# Side-chain preferences of a minibinder against an Actinomycetes tRNA adenosine deaminase

The target is a tRNA adenosine deaminase from Actinomycetes, or possibly one domain of it: MVSDGEGVVDFVVVAYREEGRWLVETVPRQLGHDLGKLVDLLRQRPGESGSLAFVSVDEDFFYAVRLIGGELRLLLSDVTAATDWPMARDVVKRLELPLPDDDDPVQPAGDLTIFADLGVDPMALAAICDDLDSYPDEMLMQIAARAGFGPQLDDVLP

The starting design is an 83-residue minibinder: SSIEGITEKFFEDLERLIERAYPKYEIRIELAEEKEEEGESEEEVIKLATRAVTKYLVLVKQIIEKTFRKLIAAVKEEIEENN

Backbone model:
Amino acid sequence: MVSDGEGVVDFVVVAYREEGRWLVETVPRQLGHDLGKLVDLLRQRPGESGSLAFVSVDEDFFYAVRLIGGELRLLLSDVTAATDWPMARDVVKRLELPLPDDDDPVQPAGDLTIFADLGVDPMALAAICDDLDSYPDEMLMQIAARAGFGPQLDDVLP
Amino acid sequence: SSIEGITEKFFEDLERLIERAYPKYEIRIELAEEKEEEGESEEEVIKLATRAVTKYLVLVKQIIEKTFRKLIAAVKEEIEENN
Repeated sequence: MVSDGEGVVDFVVVAYREEGRWLVETVPRQLGHDLGKLVDLLRQRPGESGSLAFVSVDEDFFYAVRLIGGELRLLLSDVTAATDWPMARDVVKRLELPLPDDDDPVQPAGDLTIFADLGVDPMALAAICDDLDSYPDEMLMQIAARAGFGPQLDDVLP
Repeated sequence: SSIEGITEKFFEDLERLIERAYPKYEIRIELAEEKEEEGESEEEVIKLATRAVTKYLVLVKQIIEKTFRKLIAAVKEEIEENN
């Protein structure tokens, strides 16, 4: 069951750091369908460590977007989502990767160093995405905790 | 026994994860059915359904492999602790 609009996107949050504090806010879920508009929104939020967005889709996968120093970094938690979900396909296209094959395993795609400077080790991030027992919000909470904005994310998620 | 408990956890984990994966398969099958109702060719509908089943089986295989690795590690550790 694929729905138009914001119904399949669980949440979209934006985070950035200002005066040494993390600010985390929800934004309209429809932005989860439009990577270009999401990047534009991040460009308007220049934080000390850039700005980032977390998008959770249908309790199935997430993608992360980070804009820092004019550099766009992307991570998709499950590359196989690109066969079913237009927003995941957009991320794969932006990463300039081929679409996955039907027999490809669930695995992350994109930049595992996306938050390395924030203390999220690439191997730890890969392990978080590799845990098939985790839902996207649980994965994102682990990432936020390692990056230093776990409490702020917890305050805005349901 | 401790090994019996580890084995029970293995089957509980396996069952839970496979059940969690099943709705993804249902969604993909429903998409193939929508295409059939929209008048897509039989060959295209079969292709979509085959893709859905293939992806589900690949995911189930991943679940089994990862859960079995956890079982082997837990049993190995239990044996080492009792020697």

The site is acidic and consists largely of loops. The binder's first helix runs past target Asp133, Asp60 and Asp84, while its second meets target Thr83, the loop from Asp102 to Val106, and Asp130 and Leu132. All effects on binding described here come from structure prediction, not from experiment. Each design makes its substitutions in the running best, which is initially the starting binder.

## 1. Arg20Leu

The predicted interaction between the target and the Arg20Leu variant suffers greatly. In the first helix, Arg20 forms a salt bridge with target Asp133, lies against Tyr135 and hydrogen-bonds to that loop's backbone. Leucine can supply neither charge nor side-chain hydrogen bonds, which may explain why the variant cannot be placed reliably.

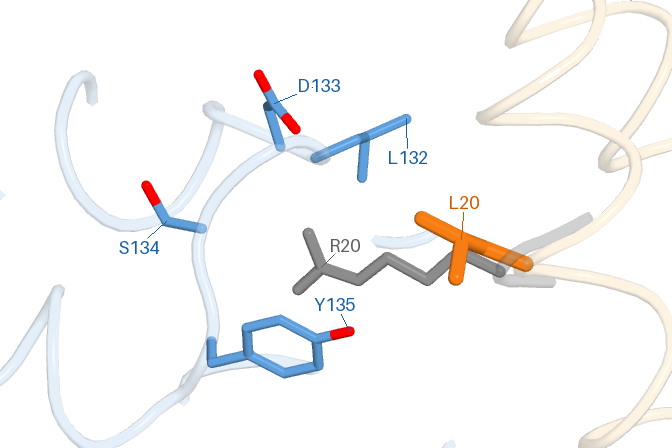
Arg20Leu overlaid on the earlier pose, with the old side chain gray, the new one orange and target Leu132, Asp133, Ser134 and Tyr135 blue. Throughout, dashed lines are the polar contacts of just the one model drawn; the description keeps to bonds found in a majority of the models.

## 2. Arg16Tyr

With Arg16Tyr included, the binder is expected to underperform the running best. Binder Arg16, a turn from Arg20, also pairs with target Asp133. The variant's pose is uncertain, but a neutral tyrosine presumably forfeits that attraction.

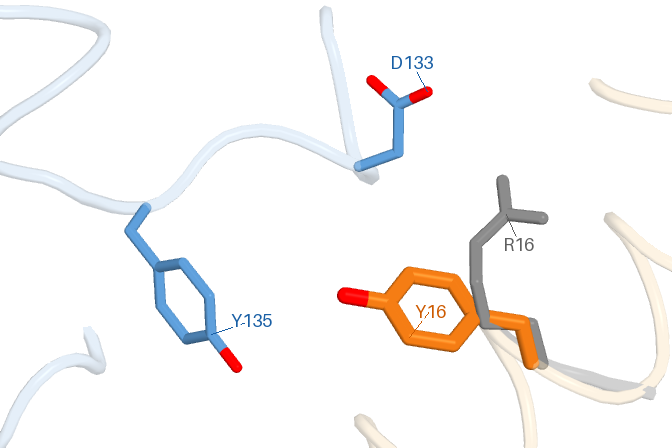
Arg16Tyr beside target Asp133 and Tyr135.

## 3. Leu17Tyr and Lys24Asn

Against the target, the variant carrying Leu17Tyr and Lys24Asn is predicted to perform far worse than the running best. Binder Leu17 originally rests on target Asp133, and binder Lys24 pairs with Asp60 on a target strand. No dependable pose emerges. Added bulk, lost charge or both could be responsible.

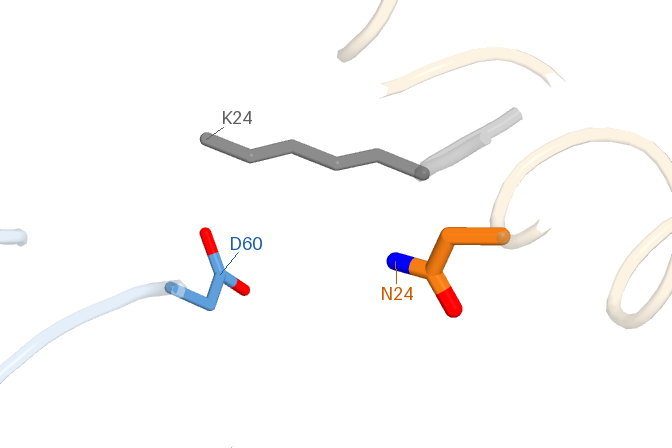
Lys24Asn overlaid on the earlier pose, beside target Asp60.

## 4. Lys66Gln

The modelled interface after Lys66Gln is plausibly more stable. This second-helix position gives up its salt bridge with target Asp130 but keeps the hydrogen bond to that residue's backbone, adds one to the Leu132 backbone and touches Asp131. Binder Lys70 also gains a salt bridge with target Asp131. An amide, able to donate and accept hydrogen bonds, may suit this stretch of backbone better. The design becomes the running best.

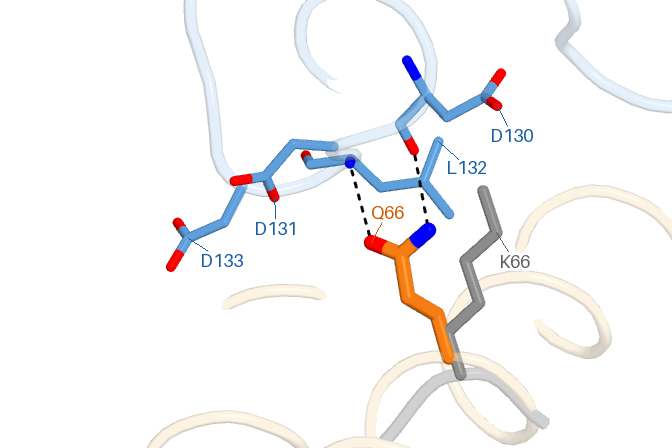
Lys66Gln beside target Asp130, Asp131, Leu132 and Asp133.

## 5. Lys35Ala

The computed interaction with the Lys35Ala variant benefits greatly. Neither residue at this first-helix position contacts the target consistently. Elsewhere, binder Lys24 and Arg28 lose packing, and binder Lys55 loses its salt bridge with target Asp84, so the contacts do not explain the gain. Alanine's preference for helices may contribute. The substitution is carried forward with Lys66Gln.

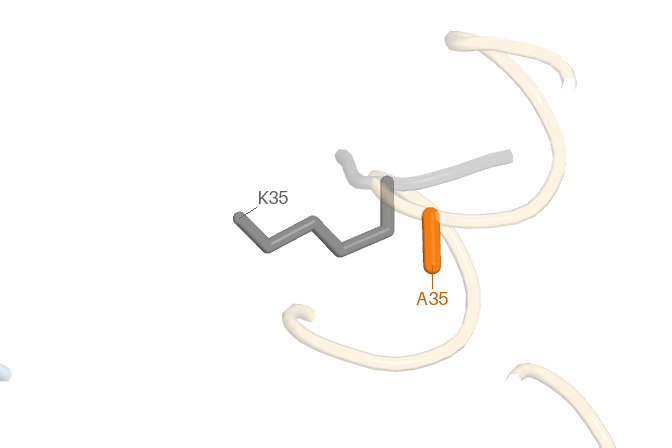
Lys35Ala, with no target residue near enough to draw.

## 6. Gln62Met

With Gln62Met, the binder is predicted to track the running best closely. Methionine preserves the second helix's packing against target Pro105 and Val106, but loses contact with Leu132 and the hydrogen bond to the Val106 backbone. A nonpolar side chain on these nonpolar neighbours may offset the losses. Gln62 is retained.

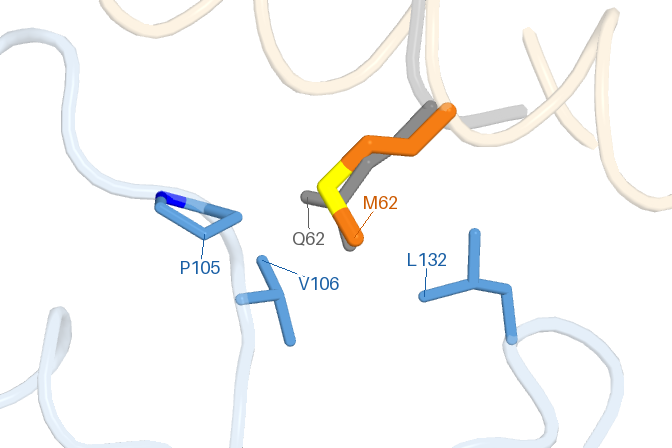
Gln62Met beside target Pro105, Val106 and Leu132.

## 7. Arg28Ile

The Arg28Ile variant performs far worse than the running best in the predictions. Arg28 reaches from the first helix to pair with target Asp84, whereas isoleucine makes no lasting contact, and binder Thr54 also loses its packing on target Asp102. Binder Lys55 regains its bridge to Asp84, apparently without replacing what the long, charged arginine provides.

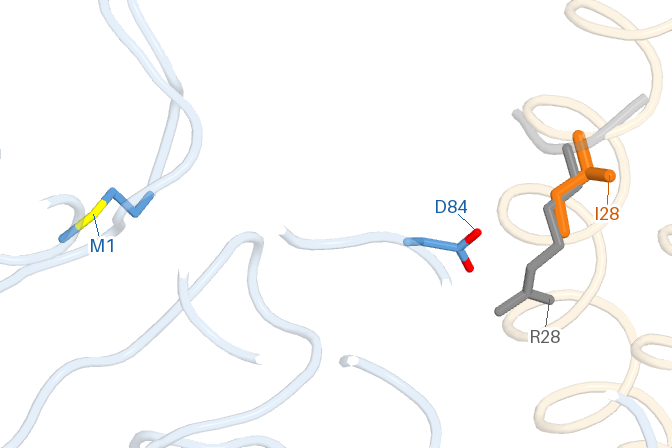
Arg28Ile with target Met1 and Asp84.

## 8. Leu17Tyr and Gln62Trp

After Leu17Tyr and Gln62Trp, the modelled interface is plausibly much less stable. The original side chains lie against target Asp133 and the Pro105–Val106 segment, respectively, and the variant has no trustworthy placement. Large rings may crowd these loops. Both designs containing Leu17Tyr fare badly, although neither isolates it.

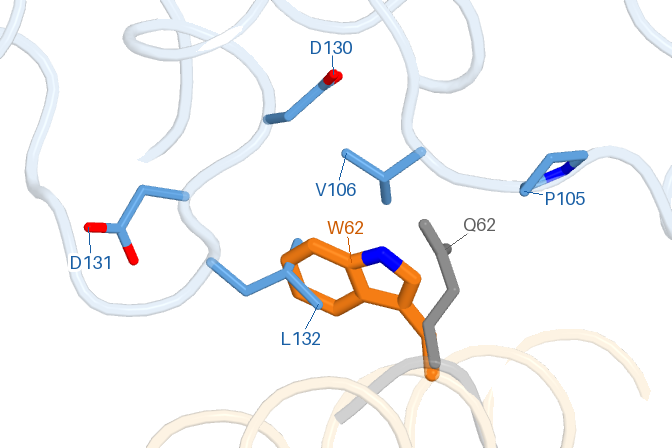
Gln62Trp overlaid on the earlier pose, with target Pro105, Val106 and Asp130 to Leu132.

## 9. Pro23Asp and Tyr56Phe

The predicted interaction benefits when Pro23Asp and Tyr56Phe are combined. Neither position engages the target steadily before or after, but binder Arg51 and Lys55 gain packing against target Thr83. Removing a proline may regularize the first helix, and removing a hydroxyl may alter packing around the second, but their contributions cannot be separated. Both join the running best.

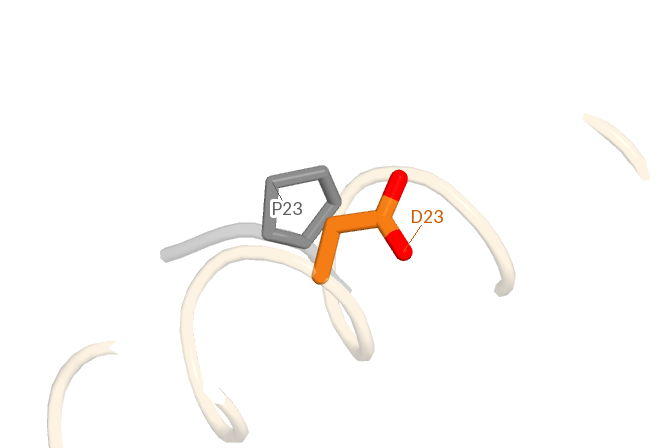
Pro23Asp, with no target residue near enough to draw.

## 10. Thr7Val

A binder that includes Thr7Val is expected to stay level with the running best. This position, early in the first helix, has no persistent target contact with either residue, so exchanging a hydroxyl for a methyl probably matters little. Thr7 stays.

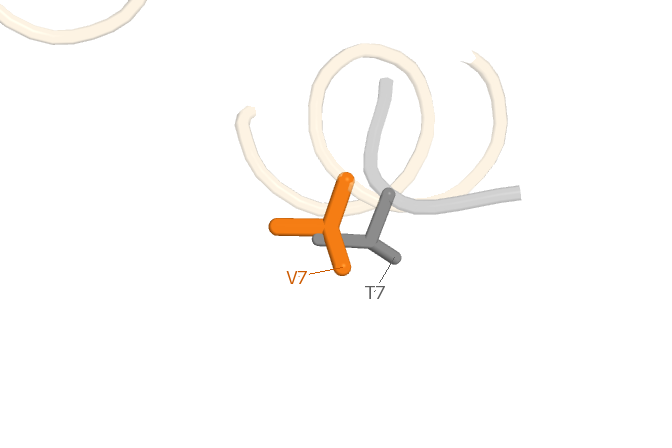
Thr7Val, with no target residue within drawing range.

## 11. Leu17Arg and Arg28Val

The variant with Leu17Arg and Arg28Val is computed to perform far worse than the running best. Binder Arg17 adds a salt bridge to leucine's contact with target Asp133, but binder Arg16 and Arg20 lose theirs, suggesting competition for one carboxylate. Binder Val28 only grazes target Asp84, where arginine had paired with it. Given the Arg28Ile result, that loss alone might account for the decline.

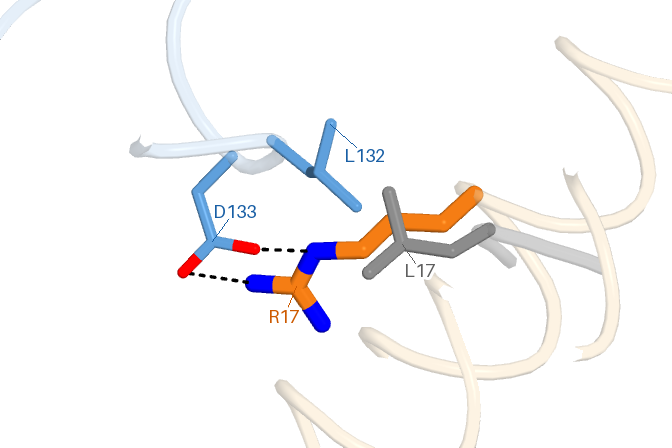
Leu17Arg beside target Leu132 and Asp133.

## 12. Arg51Glu

The predicted interface after Arg51Glu is plausibly less stable. In the second helix, Arg51 leans on target Thr83 and forms a salt bridge with Asp102. Glutamate still touches Asp102 but sets one negative charge beside another. That reversal probably outweighs the bridge regained between binder Lys55 and target Asp84.

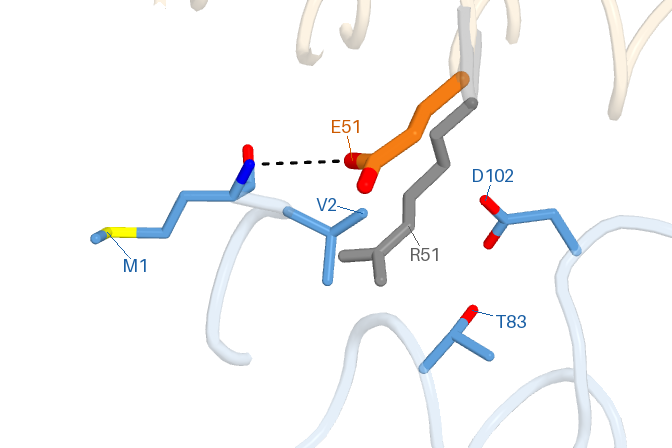
Arg51Glu with target Met1, Val2, Thr83 and Asp102.

## 13. Lys55Glu

The modelled interaction with the Lys55Glu variant suffers. Like lysine, glutamate at this second-helix position hydrogen-bonds to target Thr83 and sits against Thr83 and Asp102, so its direct contacts do not explain the result. Repulsion from the acidic surroundings is a reasonable inference, and among other shifts, binder Thr54 loses contact with target Asp103.

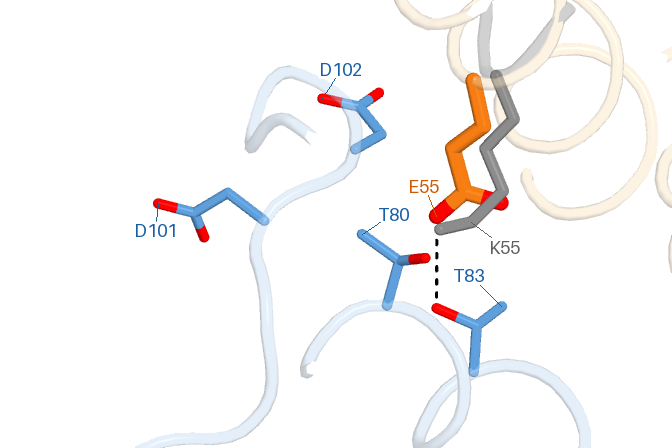
Lys55Glu with target Thr80, Thr83, Asp101 and Asp102.

## 14. Ile27Gly and Lys76Glu

With Ile27Gly and Lys76Glu, the binder is predicted to fall short of the running best. Binder Ile27 merely brushes target Met1, a contact that glycine loses, while binder position 76 has no regular partner either way. Glycine may loosen the first helix, or glutamate may make the overall charge less suitable.

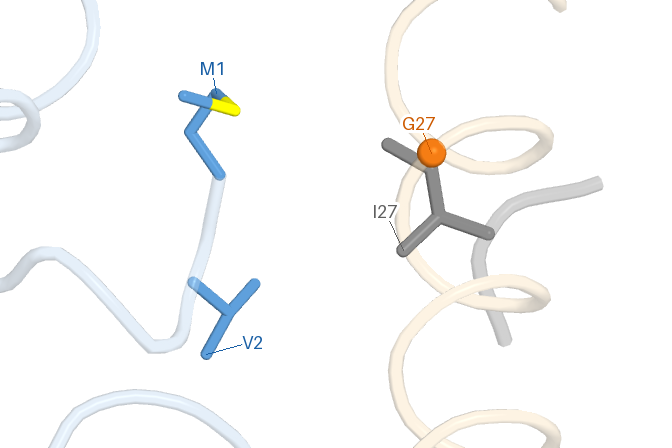
Ile27Gly beside target Met1 and Val2.

## 15. Arg16Asn and Thr54His

The variant combining Arg16Asn and Thr54His is expected to perform far worse than the running best. Binder Asn16 no longer reaches target Asp133, and binder Arg20 loses its salt bridge there too. Binder His54 keeps threonine's contact with target Asp102 and hydrogen-bonds to Asp103. The lost bridges are a likely cause, consistent with Arg16Tyr, but the histidine may share responsibility.

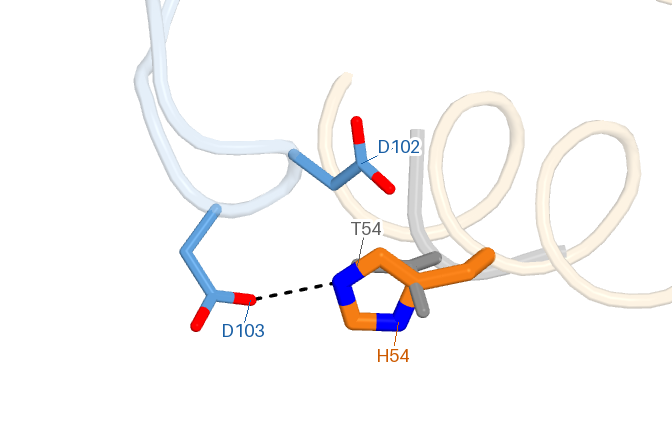
Thr54His beside target Asp102 and Asp103.

## The resulting binder and the target's preferences

The best design overall is design 9, which carries Pro23Asp, Lys35Ala, Tyr56Phe and Lys66Gln: SSIEGITEKFFEDLERLIERAYDKYEIRIELAEEAEEEGESEEEVIKLATRAVTKFLVLVKQIIEQTFRKLIAAVKEEIEENN

Its interface is modelled with confidence, and it is predicted to be far better than the starting design.

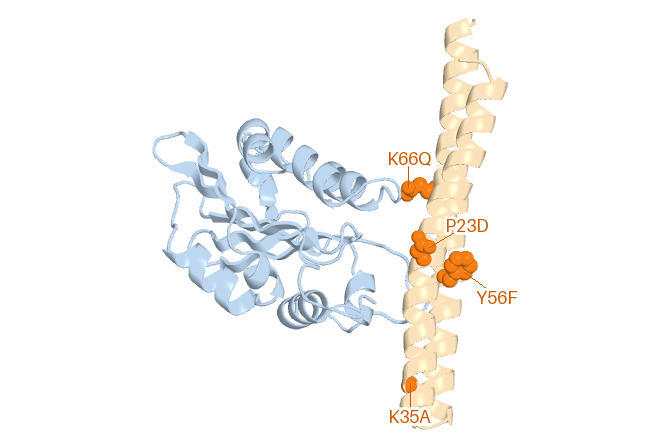
The final complex, with the target pale blue, the binder pale orange and side chains that differ from the start as orange spheres.

The predictions favor long, positive side chains facing the target's aspartates: binder Arg16 and Arg20 at Asp133, Arg28 at Asp84 and Arg51 at Asp102. Binder Lys24 pairs with target Asp60, though it is never tested alone, and lysine is preferred to glutamate at binder position 55. Neutral residues serve elsewhere, with glutamine at binder position 66 bonding to the target backbone, and either glutamine or methionine at 62 covering target Pro105 and Val106. Away from the interface, the predictions favor binder Ala35 and the combination of Asp23 and Phe56.

They disfavor the tested neutral replacements for binder Arg16, Arg20 and Arg28, and acidic residues at 51 or 55. On the weaker evidence of paired substitutions, they also argue against tyrosine or arginine in place of Leu17, tryptophan at 62 and glycine at 27.